Interviewer: The target is the small subunit of acetolactate synthase from Chryseobacterium, or possibly one domain of it: MTGKKEFTVTVYMQNRTGVLNRVSIIFSRRRVNIESLNVTSSEMPGIKKVVFVLSEAEEAMRKIIRQIEKQIDVLQVYHHINSPVSAIVSNN

The starting binder is an antibody Fv: VH: EVQLLESGGGLVQPGGSLRLSCAASGFTFSDVTLSWVRQAPGKGLEWVSAIDLKIGIIYYADSVKGRFTISRDNSKNTLYLQMNSLRAEDTAVYYCARDDSKSSDSLDLWGRGTLVTVSS VL: QSVLTQPPSVSAAPGQKVTISCSGSSSLIGAGYMSWYQQLPGTAPKLLIYDDDDRPSGIPDRFSGSKSGTSATLGITGLQTGDEADYYCGTFDNSHLAFVFGGGTKLTVL

Where do they meet?

Designer: On a mostly helical, positively charged patch. One target stretch supplies Arg22, Ile25, Ile26, Ser28, Arg29, Arg30 and Arg31, and another supplies Lys63, Arg66, Gln67, Lys70, Gln71 and Ile72. The structures are computed, and every effect I describe reflects how a predicted interface is rated, with nothing measured.

Numbering runs sequentially along each chain. Antibody residues carry VH or VL, and the rest belong to the target. Each variant is compared with the template, meaning the best design so far.

Interviewer: VH Ser104, in CDR-H3, has no steady contact with the target. What does S104P do?

Designer: It is predicted to strengthen binding, so it enters the template. The proline packs against Arg29 and Arg30, and its backbone hydrogen-bonds to Arg29. Its ring may steady the loop while offering a surface for the arginines' carbon chains.

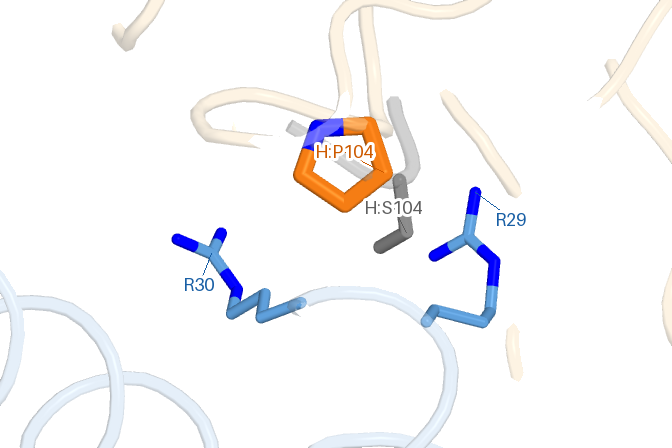
VH S104P beside target Arg29 and Arg30, with the old side chain gray, the new one orange and the target's residues blue. Only one of the repeated predictions is pictured each time, with dashes for its possible hydrogen bonds; some don't hold up in repeat predictions, and the text doesn't count them.

Interviewer: Take VH D105Y with VL Y33W. VH Asp105 forms a salt bridge with Arg29 and a hydrogen bond with Gln67. VL Tyr33, in CDR-L1, lies against Arg30, Lys63, Arg66 and Gln67, hydrogen-bonding to Arg66 and the Lys63 backbone.

Designer: That variant ranks far worse. The new tyrosine rests on Arg29 and Gln67 but cannot form a salt bridge, and the tryptophan engages only Gln67. VL Phe92 also loses Arg29. Either swap could be responsible.

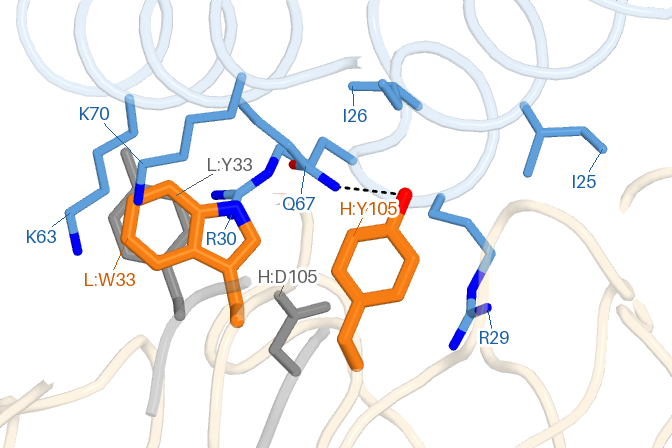
VL Y33W and VH D105Y, with target residues including Arg29, Arg30, Lys63 and Gln67.

Interviewer: VH Asp31, in CDR-H1, hydrogen-bonds to target Arg31 through its backbone. How does D31F fare?

Designer: It is predicted to weaken binding. The backbone bond survives, so the contacts don't explain the drop. Perhaps a negative charge helps near such a positive surface even without a direct partner.

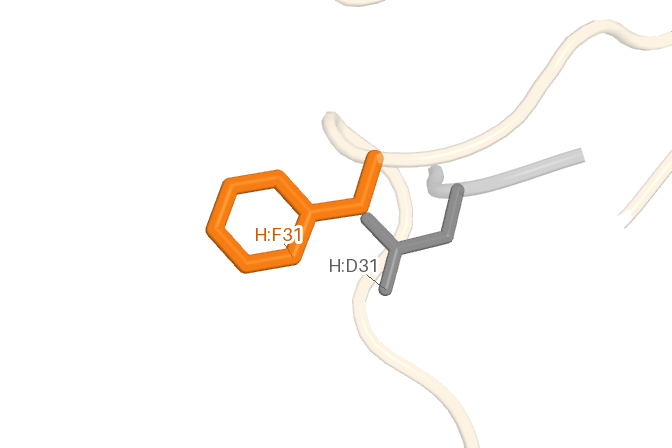
VH D31F, with no target residue close enough to be drawn.

Interviewer: What about VH K54Y with VL Y33K? VH Lys54, in CDR-H2, leans on Arg31, and VL Tyr33 spans Arg30, Lys63, Arg66 and Gln67.

Designer: The pair ranks worse. VH Tyr54 keeps the Arg31 contact, and the VL Ala31 backbone gains a bond to Gln71, but VL Lys33 reaches only Gln67. I suspect the lost ring and the added positive charge among basic residues, though neither swap is isolated.

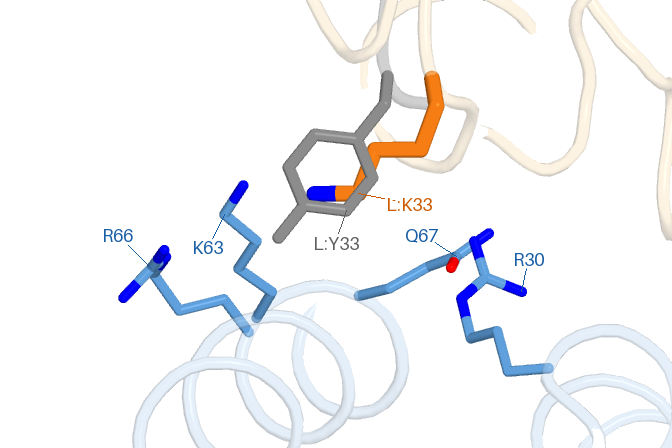
VL Y33K near target Arg30, Lys63, Arg66 and Gln67.

Interviewer: VL Asn94, in CDR-L3, touches Ile26 and hydrogen-bonds to Gln71 and the Arg22 backbone. What happens with N94D?

Designer: Predicted binding weakens sharply. The aspartate finds a salt bridge with Arg29 and a hydrogen bond with Gln67, but gives up the asparagine's contacts. Unlike the amide, it cannot donate a hydrogen bond, and its charge probably sits poorly beside the target's isoleucines.

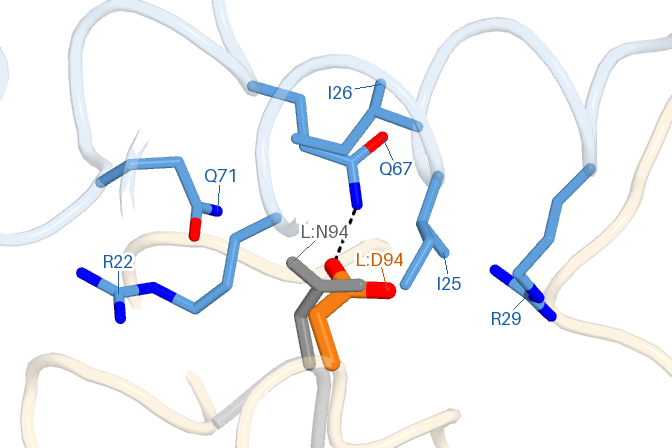
VL N94D among target Arg22, Ile25, Ile26, Arg29, Gln67 and Gln71.

Interviewer: In the same loop, VL Phe92 packs against Arg29. And F92D?

Designer: It ranks far worse. The prediction settles on no reliable arrangement, so I can't describe new contacts. Arg29 already pairs with VH Asp99 and VH Asp105, and may gain more from a ring to lie against than from another acid.

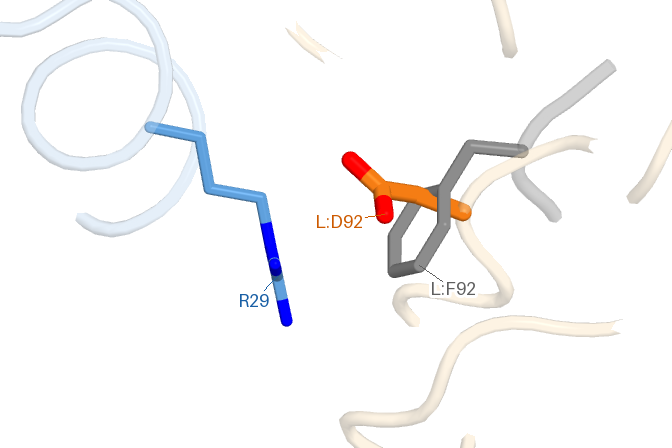
VL F92D beside target Arg29.

Interviewer: Consider VH P104G with VL A31Y. The proline contacts Arg29 and Arg30. VL Ala31 touches Lys70, and its backbone bonds to Gln67.

Designer: Together they are predicted to weaken binding greatly, and the complex is too uncertain to read. Glycine may loosen CDR-H3, or tyrosine may crowd the helix, but I can't separate the two.

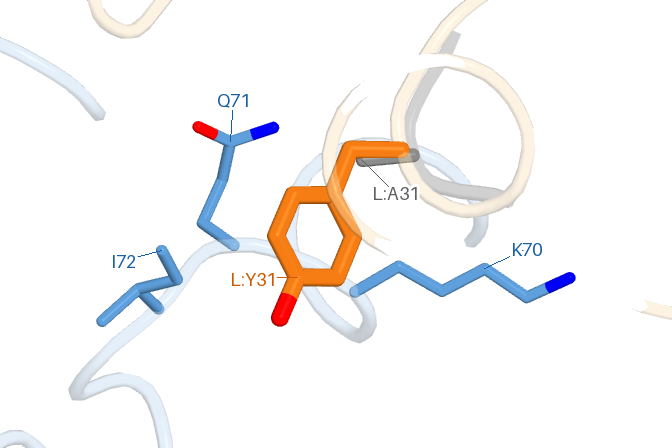
VL A31Y, laid onto the earlier design's pose, near target Lys70, Gln71 and Ile72.

Interviewer: What of VL A31D with VL G32L? The alanine meets Gln67 and Lys70, while the glycine only grazes Gln67.

Designer: This variant ranks far worse, again without a trustworthy placement. Both swaps add bulk where CDR-L1 approaches the target, and one adds charge, but which matters is unresolved.

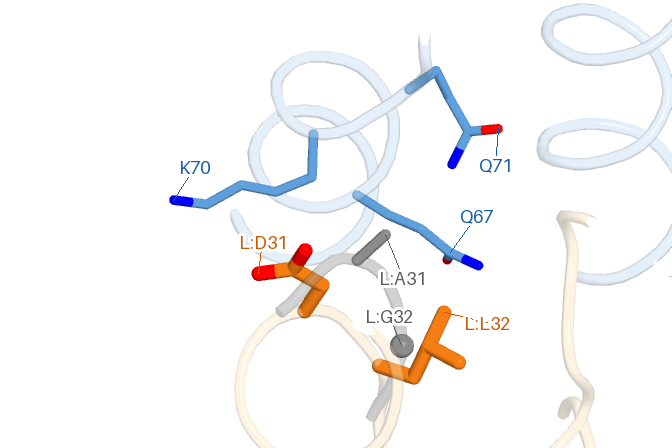
VL A31D and G32L near target Gln67, Lys70 and Gln71.

Interviewer: And VH D105Y alone, replacing the aspartate that binds Arg29 and Gln67?

Designer: A large predicted weakening follows. The tyrosine lies against Arg29, Arg30 and Gln67, yet that packing apparently cannot replace the salt bridge and hydrogen bond. This swap could account for the earlier drop by itself, leaving the effect of VL Y33W unknown.

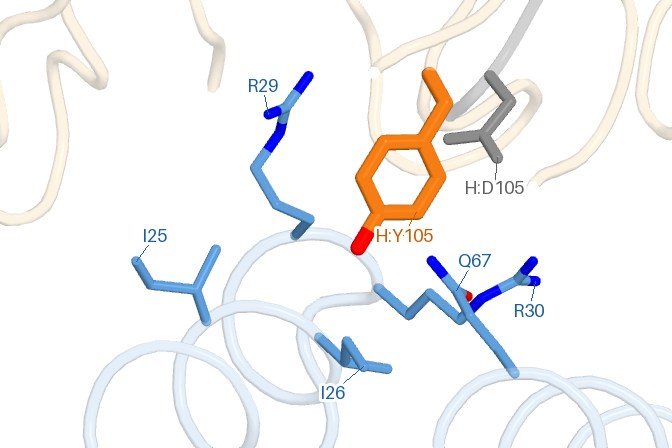
VH D105Y with target Ile25, Ile26, Arg29, Arg30 and Gln67.

Interviewer: How about VL Y33L alone? The tyrosine covers Arg30, Lys63, Arg66 and Gln67 and makes hydrogen bonds there.

Designer: It ranks far worse. Leucine keeps Arg30 and Gln67 but loses Lys63 and Arg66, and VL Leu97 comes off Ile25. A new salt bridge from VL Asp53 to Lys63 doesn't compensate. The position seems to need tyrosine's reach and hydroxyl as well as a nonpolar surface.

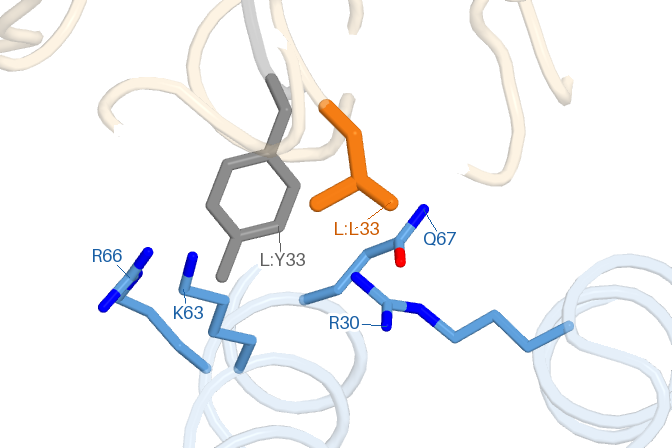
VL Y33L facing target Arg30, Lys63, Arg66 and Gln67.

Interviewer: VH Ser101, in CDR-H3, just brushes Arg29, Arg30 and Arg31. What does S101P give?

Designer: Stronger predicted binding, and this variant becomes the template. The proline settles against Arg30 and Arg31. As at VH position 104, a compact ring probably adds packing while restraining the loop.

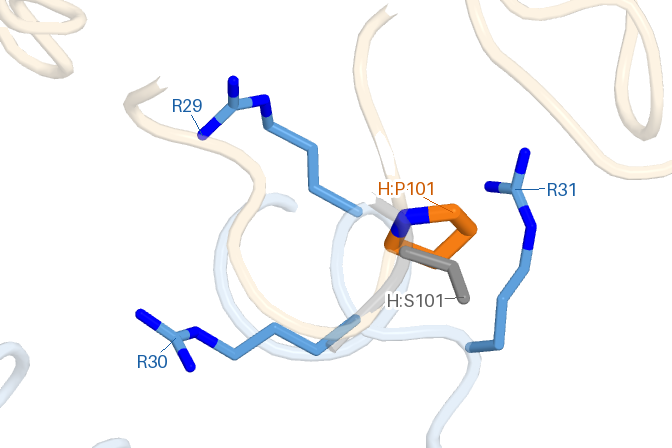
VH S101P beside target Arg29, Arg30 and Arg31.

Interviewer: Back at VL Phe92, which rests on Arg29, what about F92L?

Designer: That ranks worse. Leucine still touches Arg29, but its surroundings shift. VH Asp99 loses its salt bridge to Arg29, VH Pro104 loses its backbone bond, and VH Pro101 leaves Arg30. In exchange, VH Asp105 pairs with Arg30 and VL Asn94 bonds to Arg29. Since aspartate also falls short here, I infer that the flat aromatic face helps position Arg29.

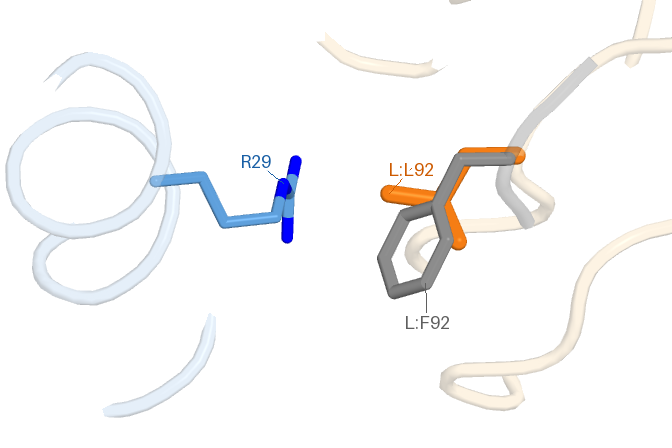
VL F92L beside target Arg29.

Interviewer: Now VL N94Y with VL S95I. The asparagine contacts Ile26, Gln71 and the Arg22 backbone, and the serine is only marginally near Arg22 and Ile72.

Designer: The pair is predicted to strengthen binding, and both are carried forward. VL Tyr94 covers Ile25, Ile26, Arg29 and Gln67 and hydrogen-bonds to Arg29, while VL Ile95 meets Ile72. VL Ala31 shifts from Lys70 to Gln71. Burying the target's isoleucines is a plausible reason, though the credit belongs to the two swaps jointly.

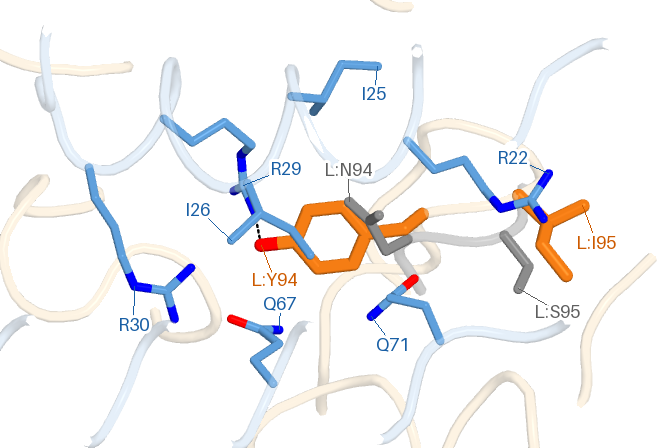
VL N94Y and S95I, with target residues including Arg22, Ile25, Ile26 and Arg29.

Interviewer: With VL Tyr94 lying across Ile25, Ile26, Arg29 and Gln67, what does Y94D do?

Designer: The ranking is far worse. Aspartate hydrogen-bonds to Gln67 and Gln71 but leaves the isoleucines, and VL Ala31 loses its backbone bonds to those glutamines, returning to Lys70. Aspartate now trails both asparagine and tyrosine here, which suggests this partly nonpolar spot prefers a neutral side chain.

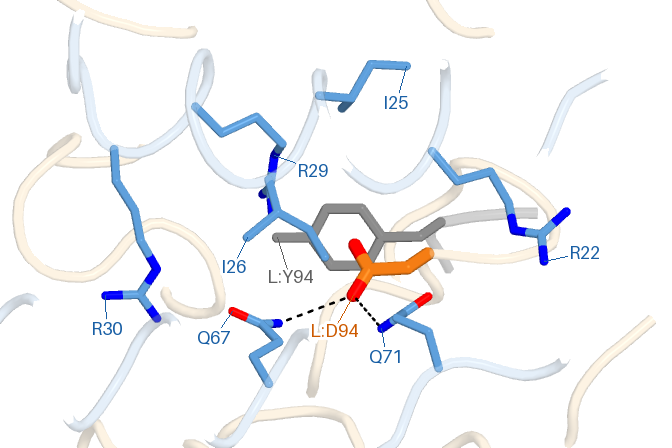
VL Y94D, with target residues including Ile25, Ile26, Arg29, Gln67 and Gln71.

Interviewer: Take VH I55T, VL G32N and VL M34V together. VH Ile55 skims Ser28, VL Gly32 skims Gln67, and VL Met34 has no consistent target contact.

Designer: The variant ranks better and takes over as the template. VL Asn32 hydrogen-bonds to Gln67 and Gln71, a natural match between amides, while the other two positions stay as peripheral as before. VL Ala31 regains Lys70 and VL Asp51 gains a salt bridge to Arg30, although VH Pro101 loses Arg30 and VH Pro104 loses Arg29. The asparagine is the most visible explanation, but it isn't isolated.

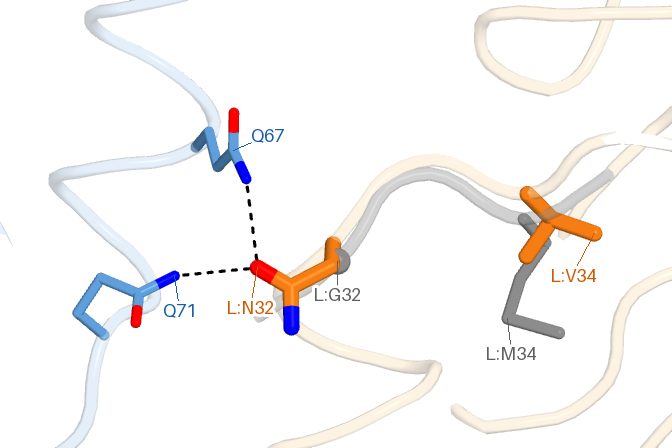
VL G32N and M34V, with target Gln67 and Gln71.

Interviewer: What about VL N32G, Y94N and I95S, restoring the starting residues? VL Asn32 bonds to Gln67 and Gln71, VL Tyr94 covers Arg22, Ile25, Ile26 and Arg29, and VL Ile95 touches Arg22 and Ile72.

Designer: Binding is predicted to weaken greatly. The glycine hardly reaches Gln67, and the serine hardly reaches Arg22 or Ile72. VL Asn94 recovers its original contacts, but these apparently cannot make up for the lost packing and hydrogen bonds. The three positions matter as a group, and VH Thr55 and VL Val34 don't sustain the gains without them.

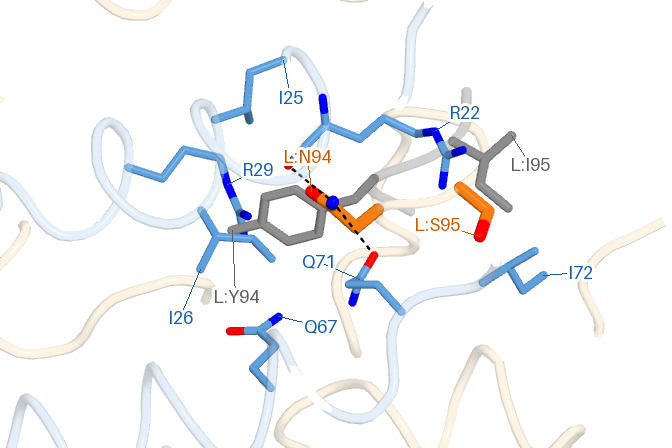
VL Y94N and I95S, with target residues including Arg22, Ile25, Ile26, Gln71 and Ile72.

Interviewer: Which design comes out best overall?

Designer: The template carrying VH I55T, S101P and S104P with VL G32N, M34V, N94Y and S95I. It ranks far better than the start and has a confidently predicted interface, though whether it really binds is unknown.

Its sequence is: VH: EVQLLESGGGLVQPGGSLRLSCAASGFTFSDVTLSWVRQAPGKGLEWVSAIDLKTGIIYYADSVKGRFTISRDNSKNTLYLQMNSLRAEDTAVYYCARDDPKSPDSLDLWGRGTLVTVSS VL: QSVLTQPPSVSAAPGQKVTISCSGSSSLIGANYVSWYQQLPGTAPKLLIYDDDDRPSGIPDRFSGSKSGTSATLGITGLQTGDEADYYCGTFDYIHLAFVFGGGTKLTVL

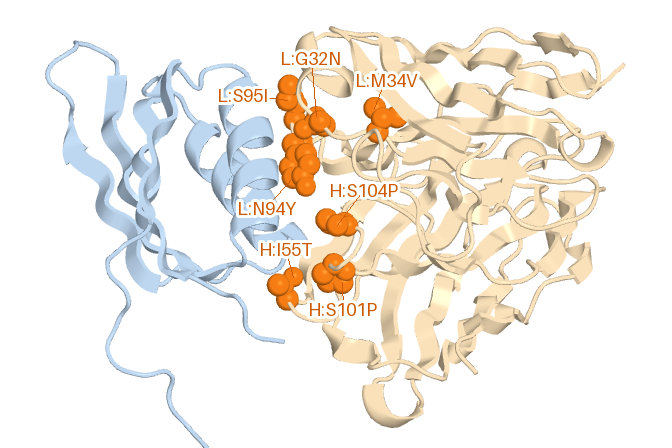
The final complex, with the target pale blue, the binder pale orange and side chains that differ from the start as orange spheres.

Interviewer: So what does this target want from a binder?

Designer: The predictions favor well-placed acids together with rings against the basic residues. Arg29 is central, held by VH Asp99 and VH Asp105 and flanked by VL Phe92 and VL Tyr94. VH Asp52 pairs with Arg31, while VL Asp51 and VL Asp54 meet Lys63, the former also reaching Arg30. Of those acids, only VH Asp105 is probed directly.

They also favor tyrosine at VL 33, aspartate at VH 31, and prolines at VH 101 and 104 against the arginines. As a group, VL Tyr94 and VL Ile95 suit the target's isoleucines, and VL Asn32 suits its glutamines.

They disfavor giving up the aromatic rings at VL 33 and 92, or the charge at VH 105. Larger residues at VL 31 look risky, though they appear only in paired swaps. And despite the target's positive charge, they argue against aspartate at VL 92 or 94, where neutral side chains that pack fare much better.